Our target is a helix-turn-helix transcriptional regulator from Deinococcus, possibly just one domain of it. The site is mostly helical, with a few loop residues, and mixes hydrophobic side chains with polar and charged ones.

Here is the target sequence: MSVKRRSSALSIQEVQYLERLGAHIRALRQAHELGLDELADRAGLHRTHLWKIEKGQLNAGAISYVRLASQLGVAPGELFPAFPLPPDQAQREPS

And here is the nanobody we start from: QVKLEESGGGSVQTGGSLRLTCAASGRLSDLFWVGWFRQAPGKEREFVSGIFWSSGGRGYADSVKGRFTISRDNAKNTVDLQMNSLKPEDTAIYYCAAIATSATGGGYDALLYWGQGTQVTVSS

Structure prediction before any mutation:
């Protein structure tokens, strides 16, 4: 197995999951009134990586999410939704 | 599509207690997280406490740990903030915030909703 595999090898369910996770992280950041650079600095992440995480475009290492949870005042395990994502009453297919 | 209404604010002396309530209505099945933020005059809004809607997992800012307790009442669709041992520095407008999952345009979004705020004043 190549450790250089890109996120394009992810299933549709996994892509949707990362999008939901990123959207939750972005919404929590916005609630805290933290800019992207500020949260990235506090979490010890590059701003580009945080931007991709919030868009669901980066499958980051677990420690990145632990650090983000800490800065957002939530327990790390609580950041993660159920997998696969349950059906939503207003659910739409990913673009 | 979620509406939030805060209540329970008021004036109290140092060492006193207040209980804030955030009543949520609308499309509640989409809720992910509900929390409290506060803003004192001349300061930026700051996180106080939050609770995850499904699991009930809780978080607190360091400044309120041990004094404030957040809880959820599923029957009433409310999130309460019990504030004990209040100090003058707790004086602020307290806002309820909710994050709800929304799927629009074929993607997964999260929407942030705010209440109108309720004043808490702690006198010495």

Every structure and every change in binding I describe is a prediction, not a measurement.

At the outset, the binder's CDR1 sets Phe32 against target His24 and Trp33 against target Leu28. CDR2 meets target Val74 and Glu78, CDR3 follows the target helix from Gln16 to Ala31, and the framework covers target Ala31, His32 and Glu33. Each trial makes substitutions in the best design so far, which I'll call the parent.

The first trial combines F32H, W33M and G106L. Applied to the parent, they are predicted to strongly disfavor binding. The binder no longer settles into a reliable pose, so I can't describe new contacts. Replacing both rings that rest on target His24 and Leu28 is a plausible cause, but the three substitutions can't be separated.

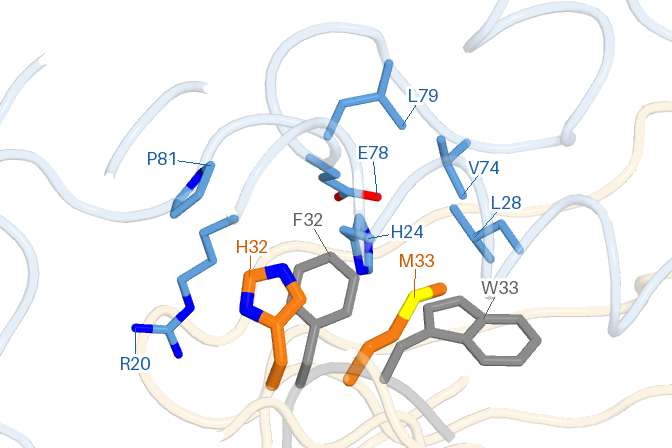
F32H and W33M near target His24 and Leu28, with old side chains in gray, new ones in orange and target residues in blue. Each close-up shows one of several predicted models, with close polar atoms joined by dashes; the text follows the consensus of the predictions, so the two can differ.

Next come F32Q, Y108H and L112W, and the model's output is severely impaired binding. In the parent, these positions touch target His24, the area around target Arg20, and target Gln30 and Ala31, respectively. With all three altered, the variant can't be placed with confidence, and we keep the starting design.

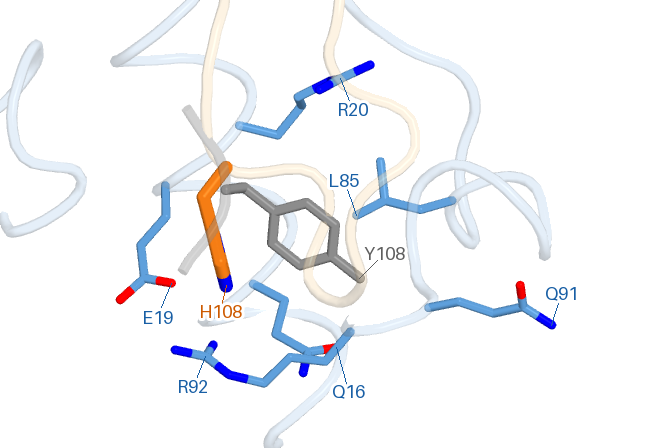
Y108H, with target Gln16, Glu19, Arg20 and Leu85.

The status of F32L with G106F: predicted affinity greatly diminished versus the parent. Neither new side chain holds a contact with the target. The binder shifts, its Phe52 moves onto target His24, and its Thr101 loses a hydrogen bond to that histidine. Leucine is hydrophobic, but it may be a poor stand-in for a flat ring here.

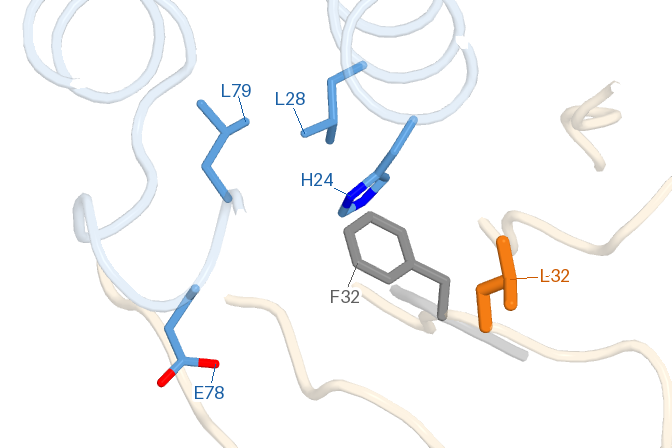
F32L, with target His24, Leu28 and Glu78.

If I had to sum up the prediction for D30H, F32L and G57S, it'd be much worse. Binder Asp30 sits near target Asp88, so removing its negative charge sounds helpful, and binder Gly57 only grazes target Glu78. But the phenyl ring on target His24 goes too, and no dependable pose emerges.

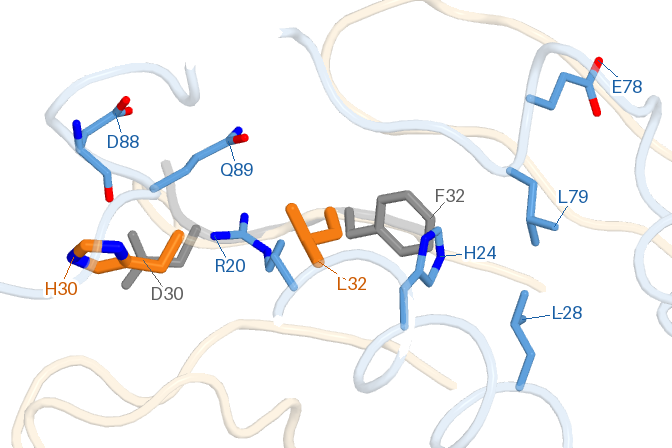
F32L and D30H, with target His24, Leu28 and Asp88.

What D30P, G107L and L112M do, basically, is sharply reduce predicted binding. This time binder Phe32 is intact, and still the pose is uncertain. Adding a proline and removing a glycine could both restrict the loops, while methionine may fit target Gln30 and Ala31 less neatly than leucine does. Those are only possibilities.

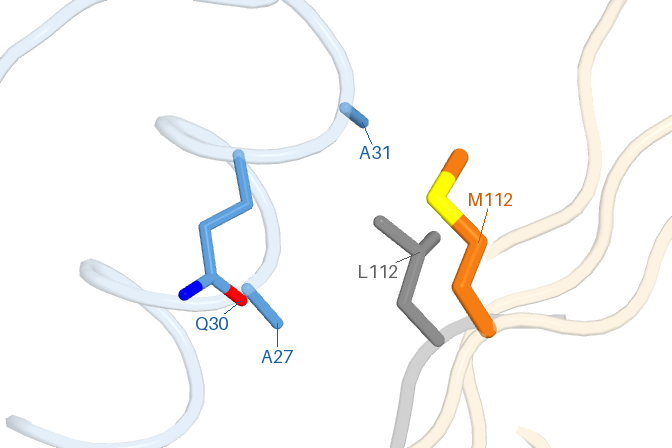
L112M, with target Ala27, Gln30 and Ala31.

Applied to the parent, R27Y, F32S and G57H disfavor binding in the model. Binder Ser32 hydrogen-bonds to target Arg20 instead of covering His24, binder position 27 lets go of target Ala90, and the new histidine only brushes the target. The pose moves, costing the binder its hydrogen bonds from Ser55 and Thr101. The new polar contact apparently doesn't repay those losses.

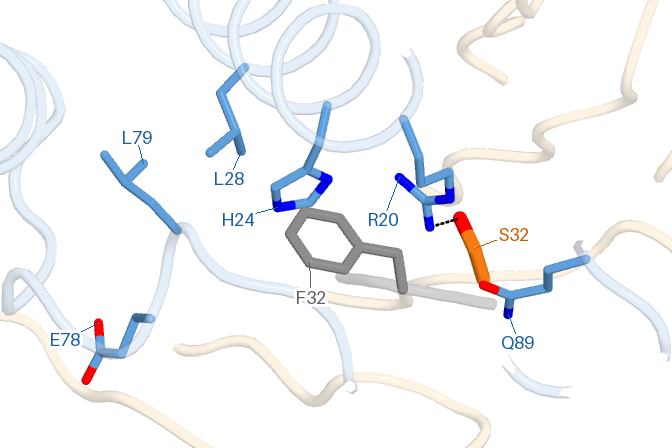
F32S, with target Arg20, His24 and Leu28.

For G107H, the model's output is improved binding. The glycine has no lasting contact, whereas the histidine reaches from CDR3 to hydrogen-bond with target Glu19, whose carboxylate is a good acceptor. The backbone of binder Tyr108 bonds to that glutamate as well. These additions probably explain the gain, and this design becomes the parent.

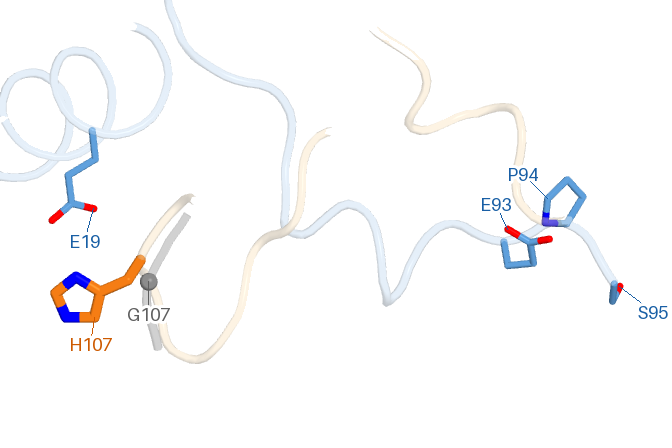
G107H, with target Glu19, Glu93, Pro94 and Ser95.

The status of D30Y, S55N and Y108G: computed affinity far below the new parent's, with no trustworthy pose. Binder Tyr108 lies across target Gln16, Glu19, Arg20 and Leu85, and glycine has no side chain to fill that space. I suspect that loss, though the serine that bonds to target Glu78 is replaced too.

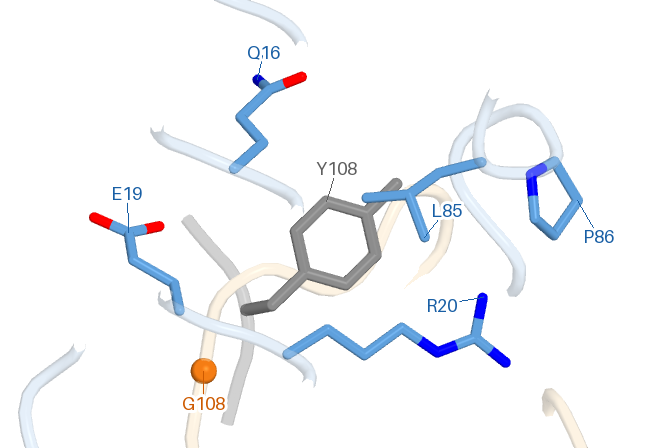
Y108G, with the variant laid onto the parent's pose beside target Gln16, Glu19, Arg20 and Leu85.

Summing up F52H, G106S and L112W, the prediction is far worse. Binder Phe52 rests on target Val74 and Glu78, Gly106 makes a backbone hydrogen bond to target Gln16, and Leu112 fits against target Gln30 and Ala31. A more polar ring at 52 or extra bulk at 112 could hurt, but there's no firm pose to check.

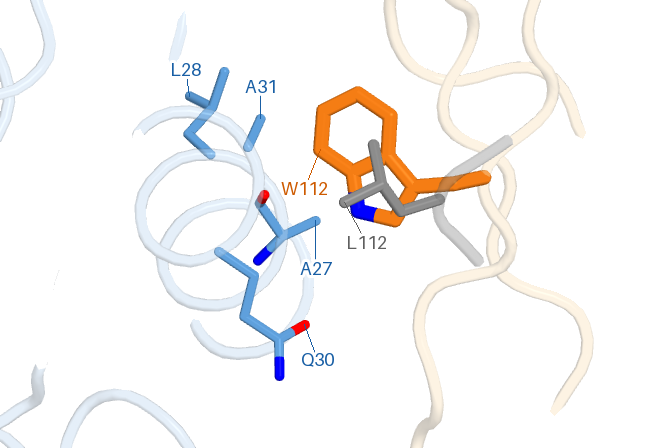
L112W, with target Ala27, Leu28, Gln30 and Ala31.

What D30T and F52D do is cut modelled binding drastically. The threonine makes no stable contact. Binder position 52 leaves target Val74 and Glu78 to form a salt bridge with target Arg20, in a shifted pose that loses the hydrogen bonds from binder Ser55 and Thr101. So always judge a new salt bridge alongside what is given up for it.

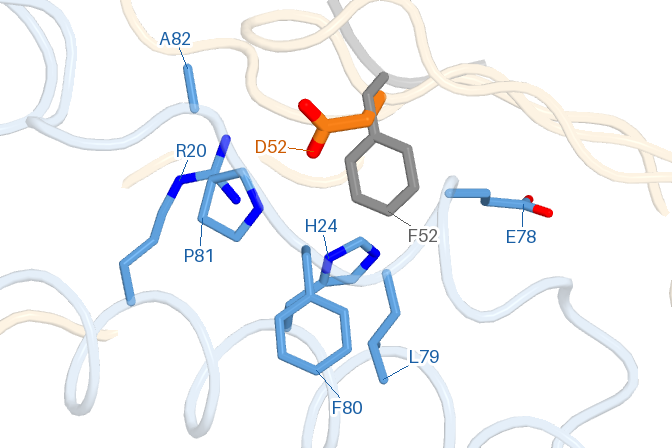
F52D, with the parent laid onto the new pose near target Arg20, His24 and Glu78.

Applied to the parent, L28T, W33Y and A103E are predicted to favor binding. Binder position 28 stays out of contact, and Tyr33 keeps an aromatic ring on target Leu28. Binder Glu103, replacing an alanine that hardly reaches the target, forms a salt bridge with target Arg20, although it also sits near the negative target Asp88.

CDR3 rearranges its contacts too. Binder Tyr108 now lies against target Ala23 and His24 and hydrogen-bonds to the histidine, while binder Thr101 loses its contacts and His107 its bond to target Glu19. The exchange seems worthwhile, but no single substitution can claim the credit. All three carry forward.

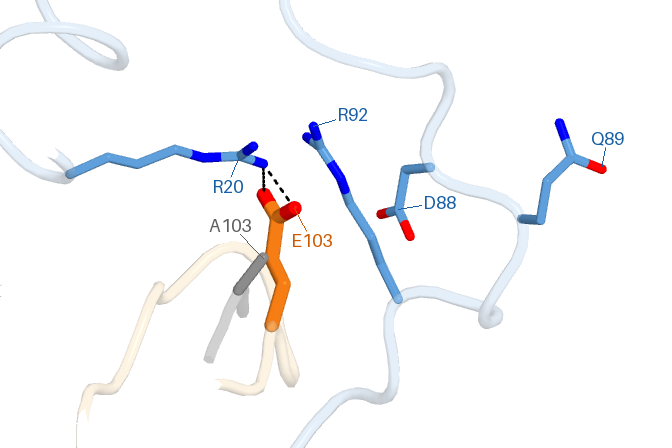
A103E, with target Arg20, Asp88 and Gln89.

The model's output for F32E with G59H is badly impaired binding. Binder Glu32 pairs with target Arg20 rather than resting on His24, and binder His59 leans on target Val74 and Glu78. The pose slides, breaking the salt bridge from binder Glu103 and the hydrogen bond from Tyr108 to target His24. In effect, the arginine only swaps partners, while the binder gives up a ring.

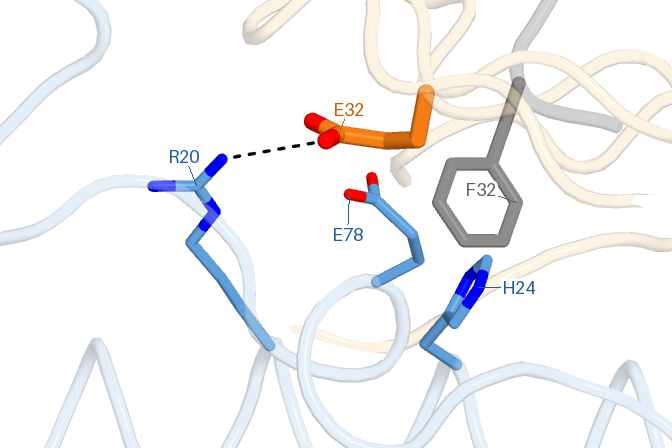
F32E, with target Arg20, His24 and Glu78.

The status of S29K with F32W: predicted affinity improved over the parent. Binder position 29 has no persistent contact before or after. Binder Trp32 keeps the contact with target His24 and extends to target Leu28. That wider reach of the indole is the likely explanation, though I can't exclude a contribution from the lysine. Both substitutions join the parent.

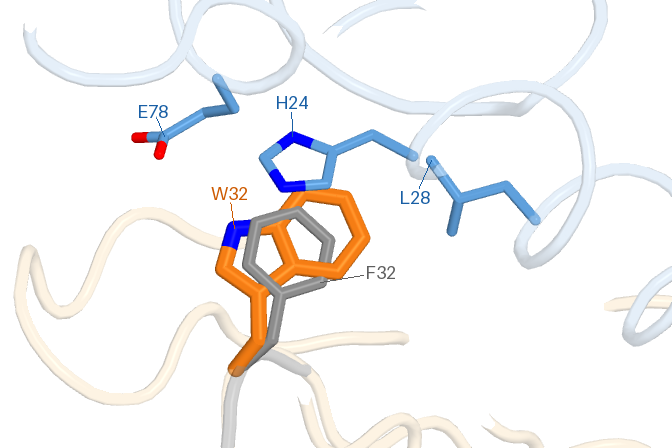
F32W, with target His24, Leu28 and Glu78.

If I had to sum up I99L with Y108L, it'd be much worse, and the model finds no convincing pose. Binder Ile99 sits on target Ala27 and Leu28, where different branching might spoil the fit. At binder position 108, leucine offers neither tyrosine's broad ring nor a hydroxyl for target His24. Either change could be responsible.

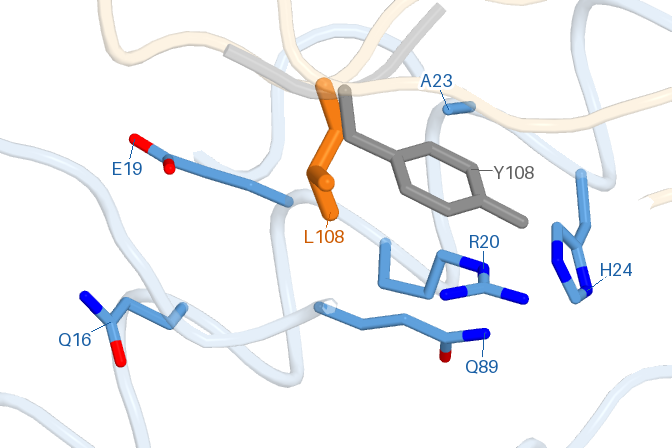
Y108L, with target Arg20, Ala23 and His24.

What W32H does, basically, is reduce predicted binding. The binder's new histidine still touches target His24 but no longer reaches target Leu28. Since this is a lone substitution, we can pin the loss on this position. Being aromatic seems insufficient, and a large, hydrophobic face appears to matter as well.

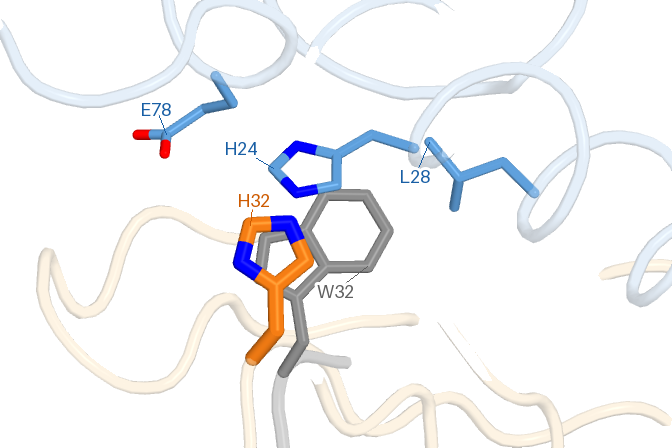
W32H, with target His24, Leu28 and Glu78.

Applied to the parent, W32G, Y108Q and L112N are expected to heavily disfavor binding. Together they strip away two aromatic side chains and a leucine that cover the target helix from Arg20 to Ala31. Glycine and two polar amides presumably can't replace that surface, and the binder's placement becomes uncertain.

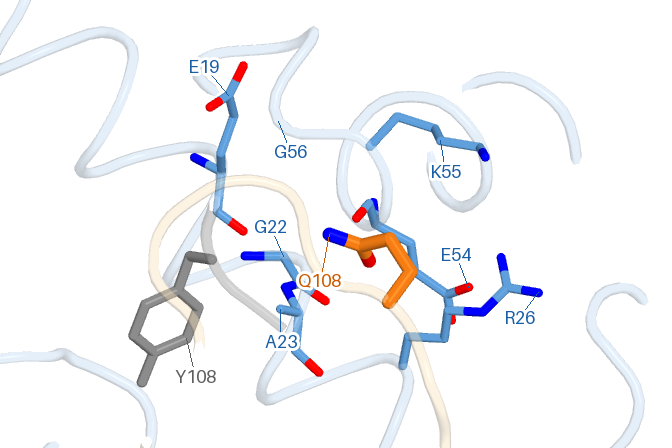
Y108Q, with the variant laid onto the parent's pose and target Glu19, Gly22, Ala23 and Arg26 drawn.

For Y33L, the model's output is impaired binding. The binder's tyrosine sits against target Leu28, whereas leucine only just reaches it. Pairing leucine with leucine sounds reasonable, but the shorter side chain seems unable to fill the gap.

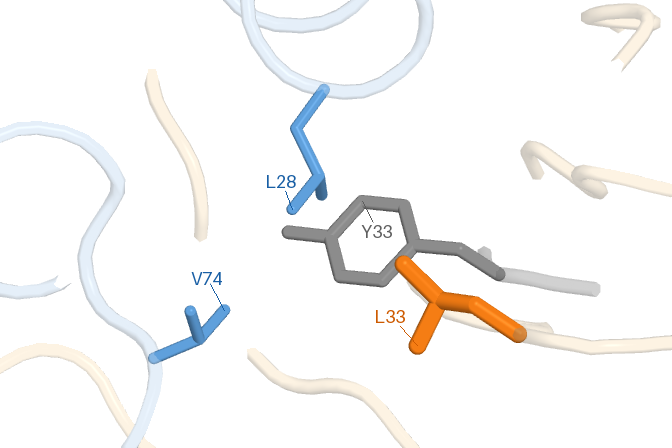
Y33L, with target Leu28 and Val74.

The status of W32F with Y33W, which restores the starting pair: computed affinity diminished versus the parent. Binder Trp33 still meets target Leu28, but binder Phe32 covers only target His24. Both designs have a tryptophan in this pair, so where it sits appears to matter, although this trial doesn't separate the two substitutions.

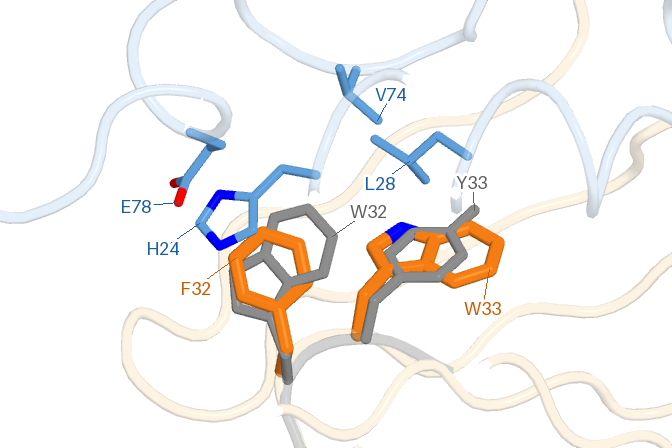
W32F and Y33W, with target His24, Leu28, Val74 and Glu78.

Summing up Y33D, S55L and Y108H, the prediction is far worse. Binder Asp33 turns from target Leu28 to His24, Leu55 can't make serine's hydrogen bond to target Glu78, and His108 sits back toward target Gln16, Glu19 and Arg20. As the pose shifts, binder Trp32 loses target Leu28 and binder Glu103 loses its salt bridge, so the disruption spreads beyond the substituted positions.

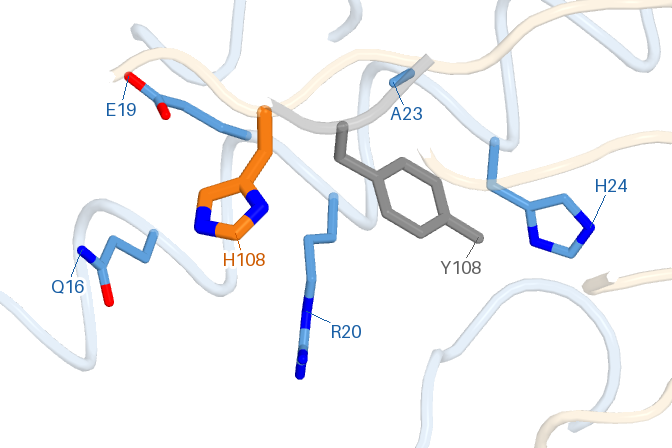
Y108H, with target Gln16, Glu19, Arg20, Ala23 and His24.

The best design, then, carries L28T, S29K, F32W, W33Y, A103E and G107H. It has a confidently modelled interface and is predicted to bind far better than the start.

Here is its sequence: QVKLEESGGGSVQTGGSLRLTCAASGRTKDLWYVGWFRQAPGKEREFVSGIFWSSGGRGYADSVKGRFTISRDNAKNTVDLQMNSLKPEDTAIYYCAAIATSETGGHYDALLYWGQGTQVTVSS

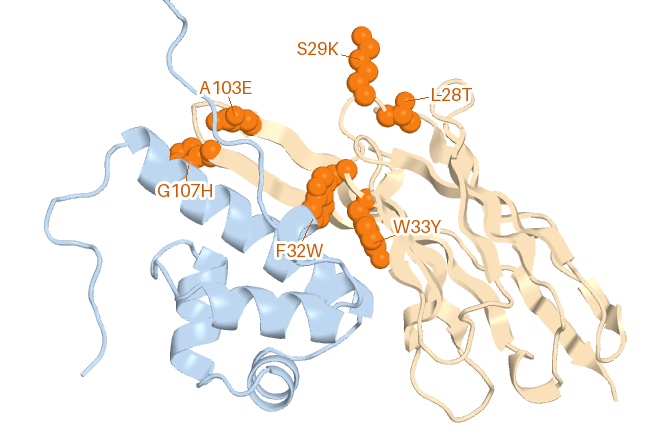
The whole final complex, with the target in pale blue, the binder in pale orange and side chains that differ from the start as orange spheres.

So what does this target want? The predictions favor aromatic coverage of target His24 and Leu28. That means tryptophan at binder position 32, spanning both, and a large ring such as tyrosine at 33, each supported by a single substitution. They also favor tyrosine at 108, lying along the helix and hydrogen-bonding to target His24, and glutamate at 103 facing target Arg20, though that evidence comes from combined substitutions. Histidine at 107 helps when introduced, but its hydrogen bond doesn't persist.

Around that center, the favored design keeps hydrophobic Phe52, Ile99 and Leu112, with Ser55 as a small hydrogen-bond donor to target Glu78. Its framework, never varied, adds aromatic contacts from Phe37, Phe47 and Trp114, and a salt bridge from Arg45 to target Glu33.

What the predictions discourage is trading the central rings for smaller, aliphatic or charged side chains, even when a new hydrogen bond or salt bridge appears. Polar contacts seem to pay here when the aromatic packing stays in place.